# Reading an antibody interface on an H15 domain

The surface this antibody covers is mostly helical, edged by strands and loops, and rich in lysines and arginines interspersed with aromatic and aliphatic side chains. It belongs to an H15 domain-containing protein from Candidatus Nitrosopelagicus sp., of which the sequence here may be a single domain.

Target: MVFKKPKIPTKDVMKYIEKKKTVTYLQLVSKFCSNERDTELRNFVAHNLRQKIYLQINRGTLKRVSKGKYKFNHN

Starting antibody Fv: VH: EVQLQQSGAELVRPGSSVKISCKGSGYEFTWFDMNWVKQRPGQGLEWIGQIFDGGGSINYNGKFKGKATLTADKSSSTAYMQLSSLTSEDSAVYFCASFDGESPPGDNFWGQGTSVTVSS VL: DIVLTQSPASLTVSLGQRATISCRASESLDEDGTDLLHWYQQKPGQPPKLLIYRTSNLASGIPARFSGSGSRTDFTLTINPVEADDVATYYCQQFYSPENTFGGGTKLEIK

This is the structural model for those sequences.
């Protein structure tokens, strides 16, 4: 069986951010990537996480507070 | 205005190393990806790797592991690529580029390219 | 690695006609309903220039005669109408994975 590289469900990321109100990118990496021992797989997951953040900012569900720091946008 | 300024052309001998620089201005260096792309004469674009200094990650195309080493210096807003054990196959133009643009806009920024010629 | 296959490798069209360039990805490029596929134009001696980002978004300063479409694995760049300034090589690029690969390129020439 060939496994695809894992993707974090976006719903889980957004629920975490909503609960915390404000997070840093490094907090998100610590939460969602910390258990990954394979460096290449961890880098893939971290890359995917950054793309999720970027797309959610573009859509208005997240707001950038400062570089590397994000806030859940309820509206 | 964002600019990526690369170091000048290199004429080098086989077996040596070369280090190419890419200096960013008008852009917050810490939180942008710096990508490196190879283009041999008359050929297509080949991605070498990326460094994301704000997240501490470096990703390589497996073909370039052991060939390319990516580094960055935050204080000078400069990214570097070192190519080692040079052969004629390494003769190419090398571009630095930011592909992971932030909203808004989704623009990518490219350096002007650095020509590396490996000759005996 | 995600392989991007462009077709055709070269394309010759008359001024004022439509040019269509295809890019097929070996896996889906979808992230939350957005496909992470970009299009570039490159002229000799120049770096690539971004035309289209995330499948269908026109980059800053790019004329509306360029458009992009597609989803998941199948993508199209359309130039309509083709003008003399469009003689170039066109590349697709995926940014879905950190190993963001390029298509092999399509040379556009005018008859």
């Amino acid at each position: 069986m060939v496994f695809k590289k894992p993707k974090i469900p976006t719903k889980d990321v957004m629920k975490y951010i909503e609960k915390k109100k404000t997070v840093t990118y490094l907090q998100l990496v610590s939460k969602f990537c910390s258990n990954e021992r394979d460096t290449e797989l961890r880098n893939f997951v971290a890359h995917n996480l950054r793309q999720k953040i970027y797309l959610q900012i573009n859509r208005g569900t997240l707001k950038r507070v400062s570089k590397g720091k994000y806030k859940f946008n309820h509206n | 205005e964002v600019q990526l300024q690369q170091s000048g052309a290199e004429l080098v001998r086989p077996g040596s190393s070369v280090k190419i620089s890419c200096k960013g201005s008008g852009y917050e260096f810490t939180w942008f990806d710096m990508n490196w792309v190879k283009q041999r004469p008359g050929q297509g674009l080949e991605w070498i790797g990326q460094i994301f200094d704000g997240g501490g990650s470096i990703n390589y195309n497996g073909k370039f592991k052991g060939k390319a080493t990516l580094t960055a210096d935050k204080s000078s807003s400069t990214a570097y690529m070192q190519l080692s054990s040079l052969t004629s196959e390494d003769s190419a133009v090398y571009f630095c580029a930011s592909f992971d643009g932030e909203s808004p806009p989704g623009d990518n920024f490219w350096g002007q390219g650095t020509s590396v010629t490996v000759s005996s | 690695d995600i392989v991007l296959t462009q077709s055709p490798a070269s394309l010759t069209v008359s001024l004022g006609q439509r040019a269509t360039i295809s890019c097929r990805a070996s896996e889906s490029l979808d992230e939350d309903g957005t496909d992470l596929l970009h299009w570039y134009q490159q002229k000799p001696g120049q770096p690539p220039k971004l035309l289209i980002y995330r499948t269908s978004n026109l980059a800053s300063g790019i004329p509306a005669r360029f458009s992009g479409s597609g989803s998941r694995t199948d993508f199209t760049l359309t130039i309509n109408p083709v003008e003399a300034d469009d003689v170039a090589t066109y590349y697709c690029q995926q940014f879905y994975s950190p190993e963001n690969t390029f298509g092999g390129g399509t040379k556009l020439e005018i008859k």

Every structure and binding outcome here is computed, and none is measured. Numbering runs sequentially along each chain. Antibody residues are labelled heavy-chain or light-chain, and the residues they contact are the target's. Each variant is built on and compared with the working design, the best so far.

## Heavy-chain D100E + light-chain T34I

Heavy-chain Asp100 forms a salt bridge with Arg50, while light-chain Thr34 lies against Leu55 and hydrogen-bonds to Arg59. Is D100E + T34I predicted to be harmful or helpful?

Result: Harmful, apparently. The longer glutamate misses Arg50 and only grazes Gln51. Isoleucine keeps Leu55 but has no hydroxyl for Arg59. Either lost arginine contact could be responsible, and the starting design stays.

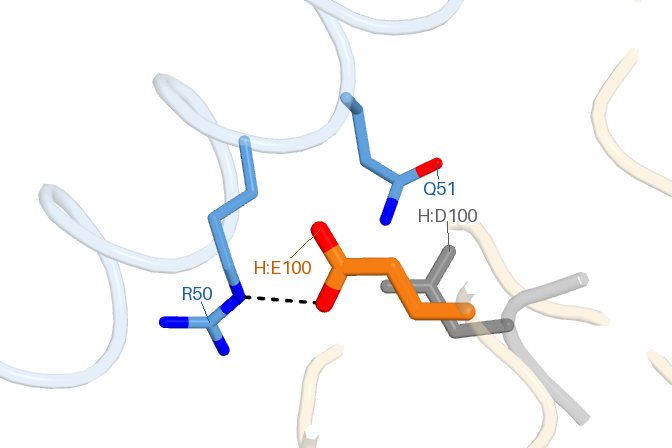
Heavy-chain D100E beside target Arg50 and Gln51, with the old side chain gray, the new one orange and target residues blue. In every panel, a dashed line is a polar contact in that particular model; the text counts only contacts that most of the models share.

## Light-chain P98Y

Light-chain Pro98, in CDR-L3, rests on Phe44 and His47. Should the P98Y variant bind more strongly or more weakly?

Result: Neither; predicted binding is about equal. Tyrosine keeps both partners and reaches Asn43, but packing against Arg64 and Gln51 is lost elsewhere, perhaps offsetting the gain. Proline stays.

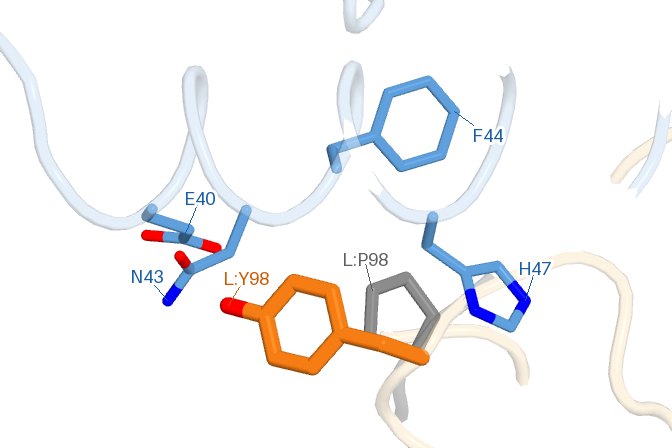
Light-chain P98Y with target Glu40, Asn43, Phe44 and His47.

## Heavy-chain P104K + light-chain F95I

Heavy-chain Pro104 has no steady target contact. Light-chain Phe95 packs against His47 and Gln51, and its backbone hydrogen-bonds to His47. What does P104K + F95I do to the interaction with the target?

Result: It greatly tightens the predicted interaction, and both changes enter the working design. Lysine makes no steady contact, and isoleucine keeps only the backbone bond. Elsewhere, heavy-chain Gln50 gains a hydrogen bond to Arg50 and light-chain Leu36 reaches Leu55, while CDR-H1 loses packing on Tyr25, Lys67 and Gly68. The loops may settle differently, but neither change can be credited alone.

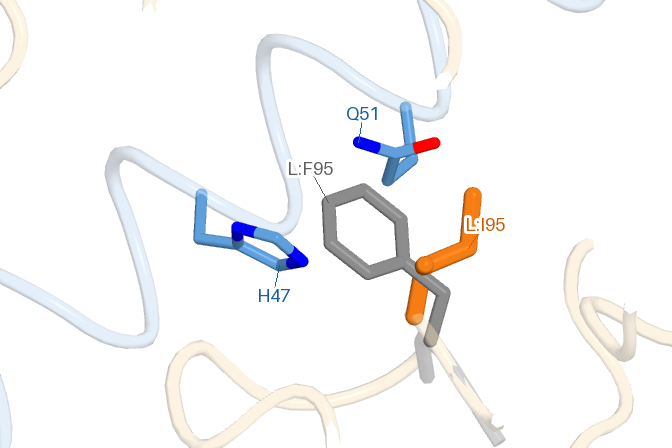
Light-chain F95I with target His47 and Gln51.

## Light-chain D32N + Y96H

Light-chain Asp32 packs against and hydrogen-bonds to Thr10, and also makes a backbone hydrogen bond with Arg59. Light-chain Tyr96 hydrogen-bonds to Lys7 and lies against Lys7 and Phe44. Does D32N + Y96H harm or help?

Result: It is predicted to do great harm and is dropped. No reliable bound arrangement emerges, so new contacts cannot be read. The lost charge, the smaller ring or both could matter.

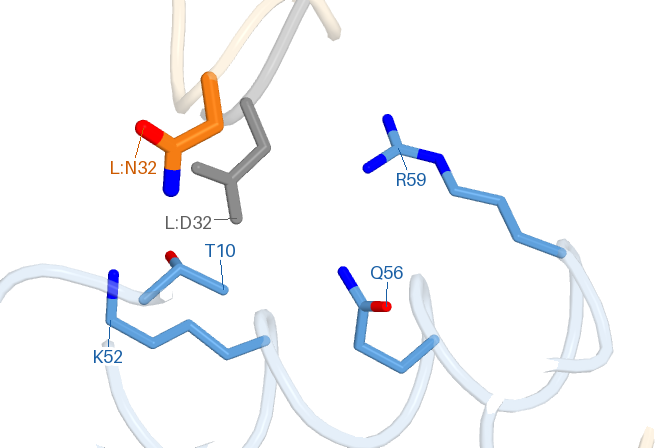
Light-chain D32N, with the variant laid onto the earlier design's pose, near target Thr10, Lys52, Gln56 and Arg59.

## Heavy-chain E102Q + P105T

In the working design, heavy-chain Glu102 forms a salt bridge with Arg64, hydrogen-bonds to Tyr70 and the Gly68 backbone, and packs against Tyr54, Lys67 and Tyr70. Heavy-chain Pro105 rests on Asn58. Is binding stronger or weaker with E102Q + P105T?

Result: Weaker, by prediction, so neither is kept. Glutamine merely brushes Tyr54, Ile57 and Arg64, and threonine finds no steady partner. The charge may hold this network together, though replacing proline could also loosen CDR-H3.

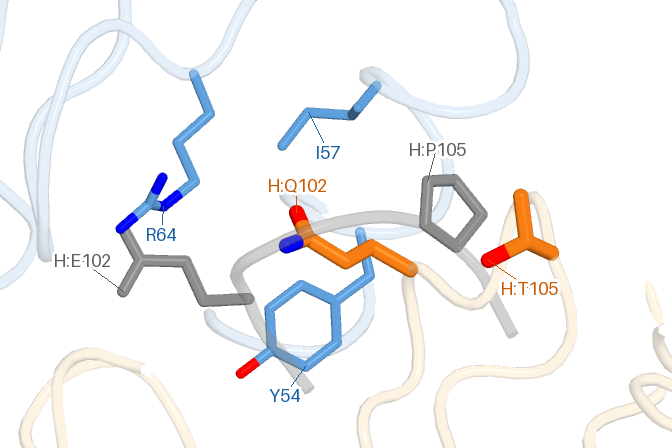
Heavy-chain E102Q + P105T, with the old binder laid onto the new pose, near target Tyr54, Ile57 and Arg64.

## Heavy-chain E102P

Here heavy-chain Glu102, the partner of Arg64, Gly68 and Tyr70, changes alone. How does E102P affect the interaction?

Result: It loosens the modelled interaction, and glutamate stays. Proline retains only the packing against Tyr54. Its ring cannot supply a salt bridge or side-chain hydrogen bonds, which probably accounts for the decline.

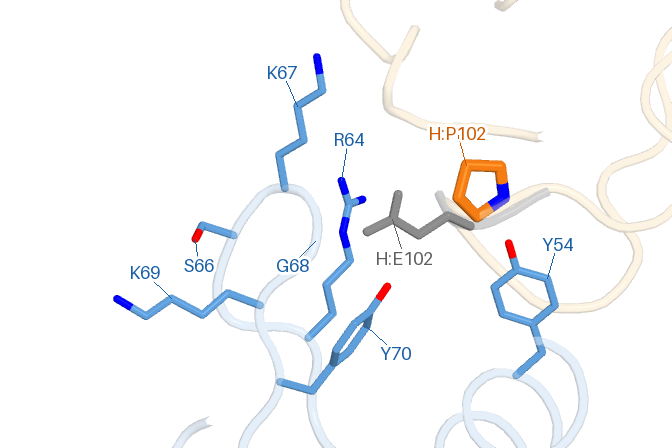
Heavy-chain E102P with target Tyr54, Arg64 and Ser66 through Tyr70.

## Light-chain D32N

Light-chain Asp32, which contacts Thr10 and Arg59, now becomes its neutral amide with no accompanying change. Is D32N harmful or helpful?

Result: Very harmful, the prediction suggests, and it is set aside. Asparagine keeps the Thr10 packing and the backbone bond with Arg59 but loses the Thr10 hydrogen bond. That bond, and a negative charge near Lys52 and Arg59, probably matter more than shape. This change could by itself explain the poor showing of D32N + Y96H.

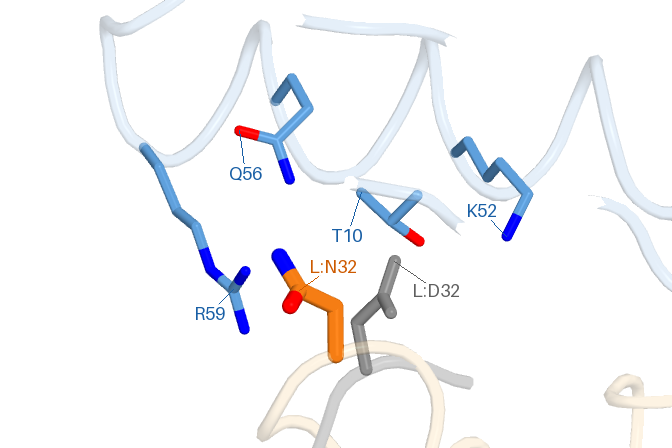
Light-chain D32N with target Thr10, Lys52, Gln56 and Arg59.

## Heavy-chain D33H + light-chain L36V

Heavy-chain Asp33 paired with Arg50 at the start but has no steady contact in the working design. Light-chain Leu36 lies against Gln51 and Leu55. Would the D33H + L36V variant bind more strongly or more weakly?

Result: Far more weakly, as computed, and both are dropped. The complex has no dependable pose. Removing an acid near a basic surface or shortening the leucine could each hurt, and this pair cannot separate them.

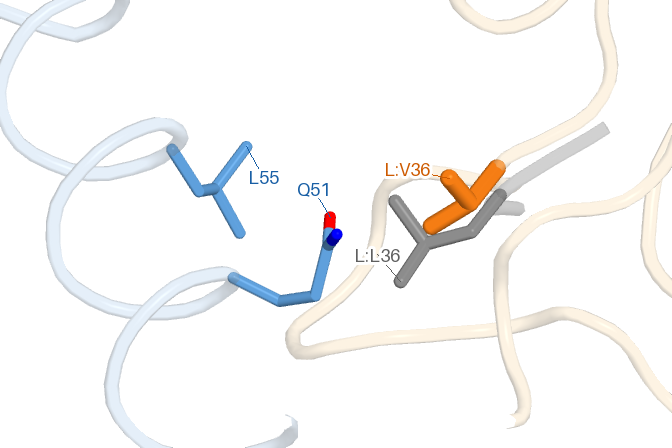
Light-chain L36V with target Gln51 and Leu55.

## Heavy-chain N59D + E102T

Heavy-chain Asn59 packs against and hydrogen-bonds to Asn43, while heavy-chain Glu102 holds its network around Arg64. What does N59D + E102T do to the interaction?

Result: The predicted interaction loosens sharply, so the working design stands. Aspartate scarcely reaches Asn43, and threonine only skims Arg64. Aspartate lacks the amide's hydrogen-bond donor and threonine is short and uncharged, so both sites may contribute.

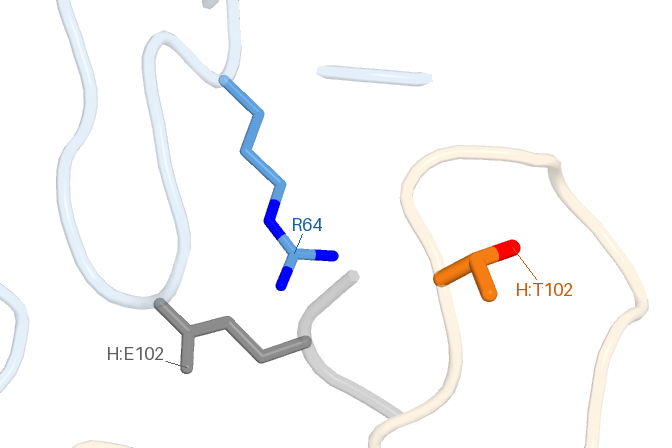
Heavy-chain E102T, with the old binder laid onto the new pose, near target Arg64.

## Light-chain D32L

Light-chain Asp32, beside Thr10 and Arg59, becomes a hydrophobic residue of similar shape. Is D32L expected to harm or help?

Result: To harm greatly, and aspartate stays. Leucine keeps the Thr10 packing and the backbone bond with Arg59, and adds Leu55. Like asparagine, however, it loses the charge and the Thr10 hydrogen bond, which extra packing apparently cannot replace.

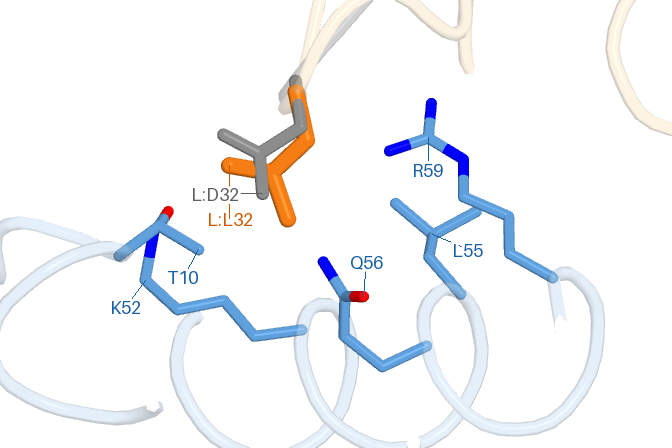
Light-chain D32L with target Thr10, Lys52, Leu55, Gln56 and Arg59.

## Light-chain R54L

Light-chain Arg54, in CDR-L2, lies against Leu55. Is the R54L variant's binding stronger or weaker?

Result: Weaker in the model, and arginine stays. Leucine touches more of the target, adding Tyr54 and Asn58, but heavy-chain Glu102 loses its packing against Tyr54 and Tyr70. The local gain may come at the expense of a more valuable neighbour.

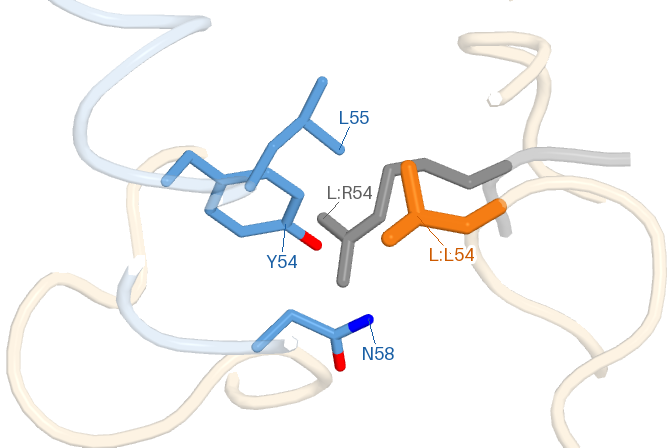
Light-chain R54L with target Tyr54, Leu55 and Asn58.

## Light-chain Y96G

Light-chain Tyr96 packs against Lys7 and Phe44 and hydrogen-bonds to Lys7. What happens to the interaction with Y96G?

Result: It is predicted to loosen, so tyrosine is retained. Glycine only grazes Phe44 and His47 and leaves Lys7 altogether. The likely cost is the missing side chain, which offers both a flat packing surface and a polar tip.

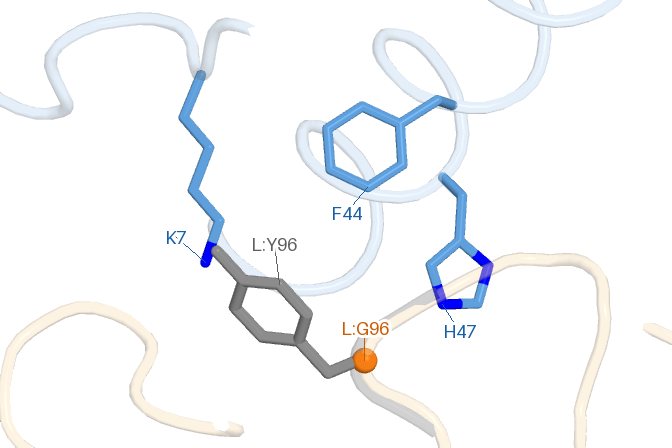
Light-chain Y96G with target Lys7, Phe44 and His47.

## Heavy-chain G101N

Heavy-chain Gly101 makes only glancing contact with Tyr54. Is G101N harmful or helpful?

Result: Neither, apparently; predicted binding holds, and glycine stays. Asparagine has no steady partner, though heavy-chain Trp31 regains Gly68. The new side chain probably lies clear of the interface.

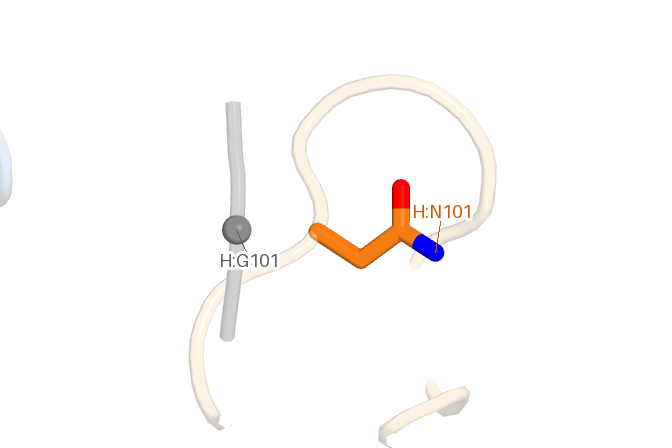
Heavy-chain G101N, with no target residue close enough to be drawn.

## Light-chain P98A

Light-chain Pro98 still rests on Phe44 and His47. Should P98A make binding stronger or weaker?

Result: Stronger, by prediction, and it joins the working design. Alanine keeps both partners. Heavy-chain Asp33, Gln50 and Ile58 gain polar contacts with Arg50, His47 and Asn43 respectively, while some other contacts lapse. The same gains appear with light-chain D32N, so they do not explain the improvement alone. Removing the proline ring may let CDR-L3 sit more comfortably.

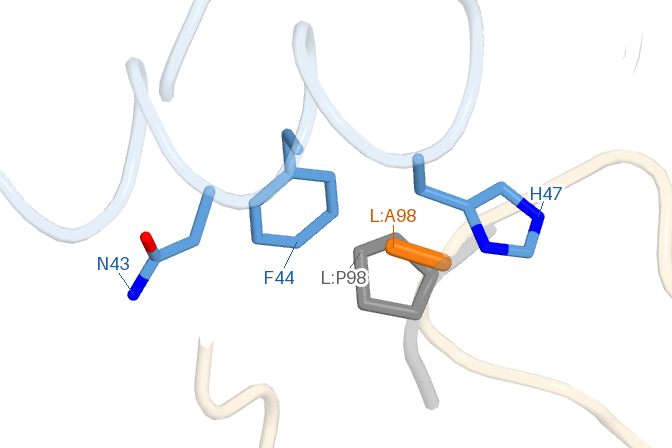
Light-chain P98A with target Asn43, Phe44 and His47.

## Heavy-chain E102F + light-chain E99W

Heavy-chain Glu102 engages Tyr54, Arg64, Gly68 and Tyr70, whereas light-chain Glu99 just brushes Phe44. What does E102F + E99W do to the interaction?

Result: It loosens the computed interaction, and neither is kept. Phenylalanine hardly meets Arg64. Tryptophan reaches Met1 and Val2, and other light-chain residues pick up Lys5, suggesting a shifted pose. Losing the heavy-chain glutamate's network is a plausible cause, although the pair removes two acids at once.

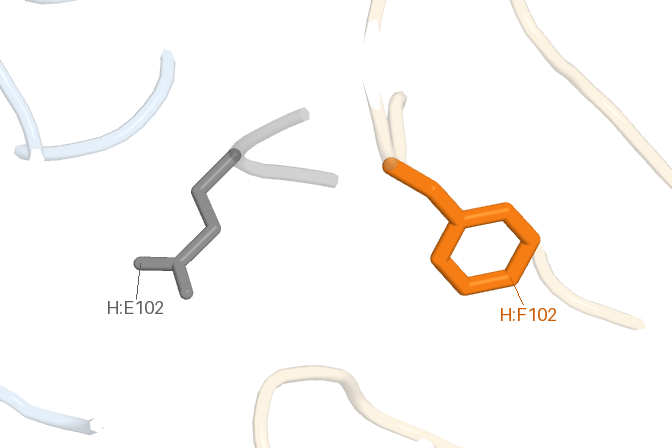
Heavy-chain E102F, with the old binder laid onto the new pose and no target residue close enough to be drawn.

## Light-chain D32S + R54I

Light-chain Asp32 contacts Thr10 and Arg59, and light-chain Arg54 lies against Leu55. Is D32S + R54I harmful or helpful?

Result: Severely harmful, in the prediction, and both are discarded. No trustworthy pose is found. Each position has already fared worse when changed alone, so both changes may contribute.

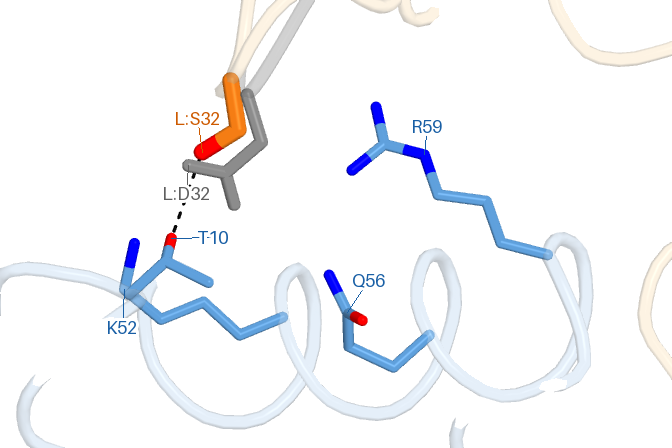
Light-chain D32S with target Thr10, Lys52, Gln56 and Arg59.

## Light-chain A98V

Light-chain Ala98 sits against Phe44 and His47. Is binding stronger or weaker with A98V?

Result: Much weaker, as modelled, so alanine stays. Valine keeps His47 but trades Phe44 for Asn43, and heavy-chain Gln50 loses its hydrogen bonds to His47 and Arg50. Since the larger tyrosine was tolerated in an earlier design, size alone is an unlikely reason. Branching next to the backbone may fit poorly here.

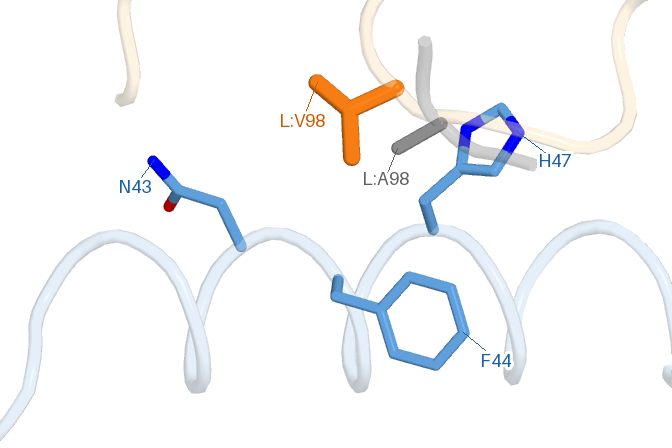
Light-chain A98V with target Asn43, Phe44 and His47.

## Heavy-chain P105S + light-chain I95L

Heavy-chain Pro105 rests on Asn58, and light-chain Ile95 hydrogen-bonds to His47 through its backbone. How does P105S + I95L affect the interaction?

Result: It loosens the predicted interaction greatly, and neither is kept. Leucine preserves the backbone bond, but serine leaves Asn58, and heavy-chain Gln50 and Glu102 lose hydrogen bonds to His47 and Gly68 respectively. A more flexible CDR-H3 could be responsible, though leucine's different shape cannot be excluded.

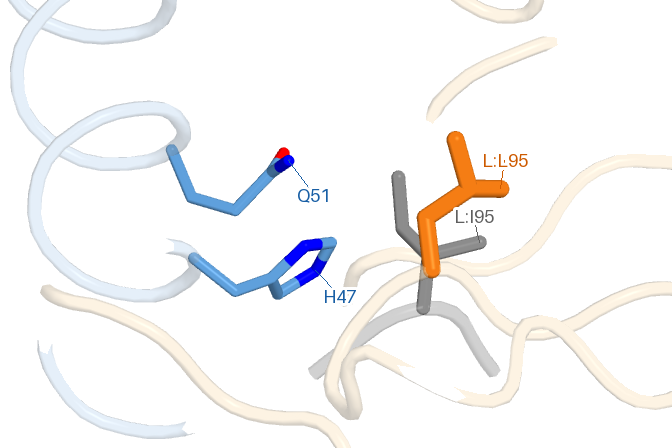
Light-chain I95L with target His47 and Gln51.

## The resulting design

The best design carries heavy-chain P104K and light-chain F95I + P98A. It is predicted to bind far better than the start, with a confidently modelled interface.

Final sequence: VH: EVQLQQSGAELVRPGSSVKISCKGSGYEFTWFDMNWVKQRPGQGLEWIGQIFDGGGSINYNGKFKGKATLTADKSSSTAYMQLSSLTSEDSAVYFCASFDGESKPGDNFWGQGTSVTVSS VL: DIVLTQSPASLTVSLGQRATISCRASESLDEDGTDLLHWYQQKPGQPPKLLIYRTSNLASGIPARFSGSGSRTDFTLTINPVEADDVATYYCQQIYSAENTFGGGTKLEIK

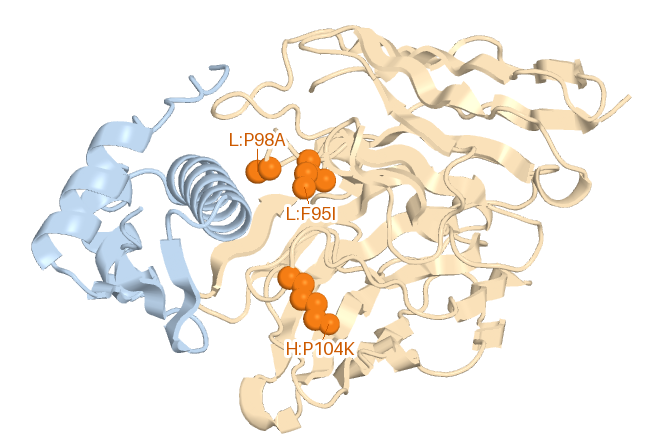
The whole final complex, with the target pale blue, the binder pale orange and side chains that differ from the start as orange spheres.

## What does this target want from a binder?

The predictions favor well-placed acids against this basic surface. The clearest are light-chain Asp32, beside Thr10 and Arg59, and heavy-chain Glu102, at Arg64, Gly68 and Tyr70. Every variant replacing either fares worse. Heavy-chain Asp33 with Arg50 and light-chain Glu31 with Lys52 add further salt bridges.

Around these, the models favor light-chain Tyr96 for its hydrogen bond to Lys7, light-chain Arg54 against Leu55, and a small alanine at light-chain position 98 against Phe44 and His47. Light-chain Thr34, Leu36 and Ile95, and heavy-chain Asn59, Asp100, Lys104 and Pro105, are worth retaining, though their evidence comes only from paired changes.

The predictions argue against neutralizing the key acids, placing valine at light-chain position 98, or giving up polar contacts for more hydrophobic packing. Touching more of this target does not by itself improve predicted binding.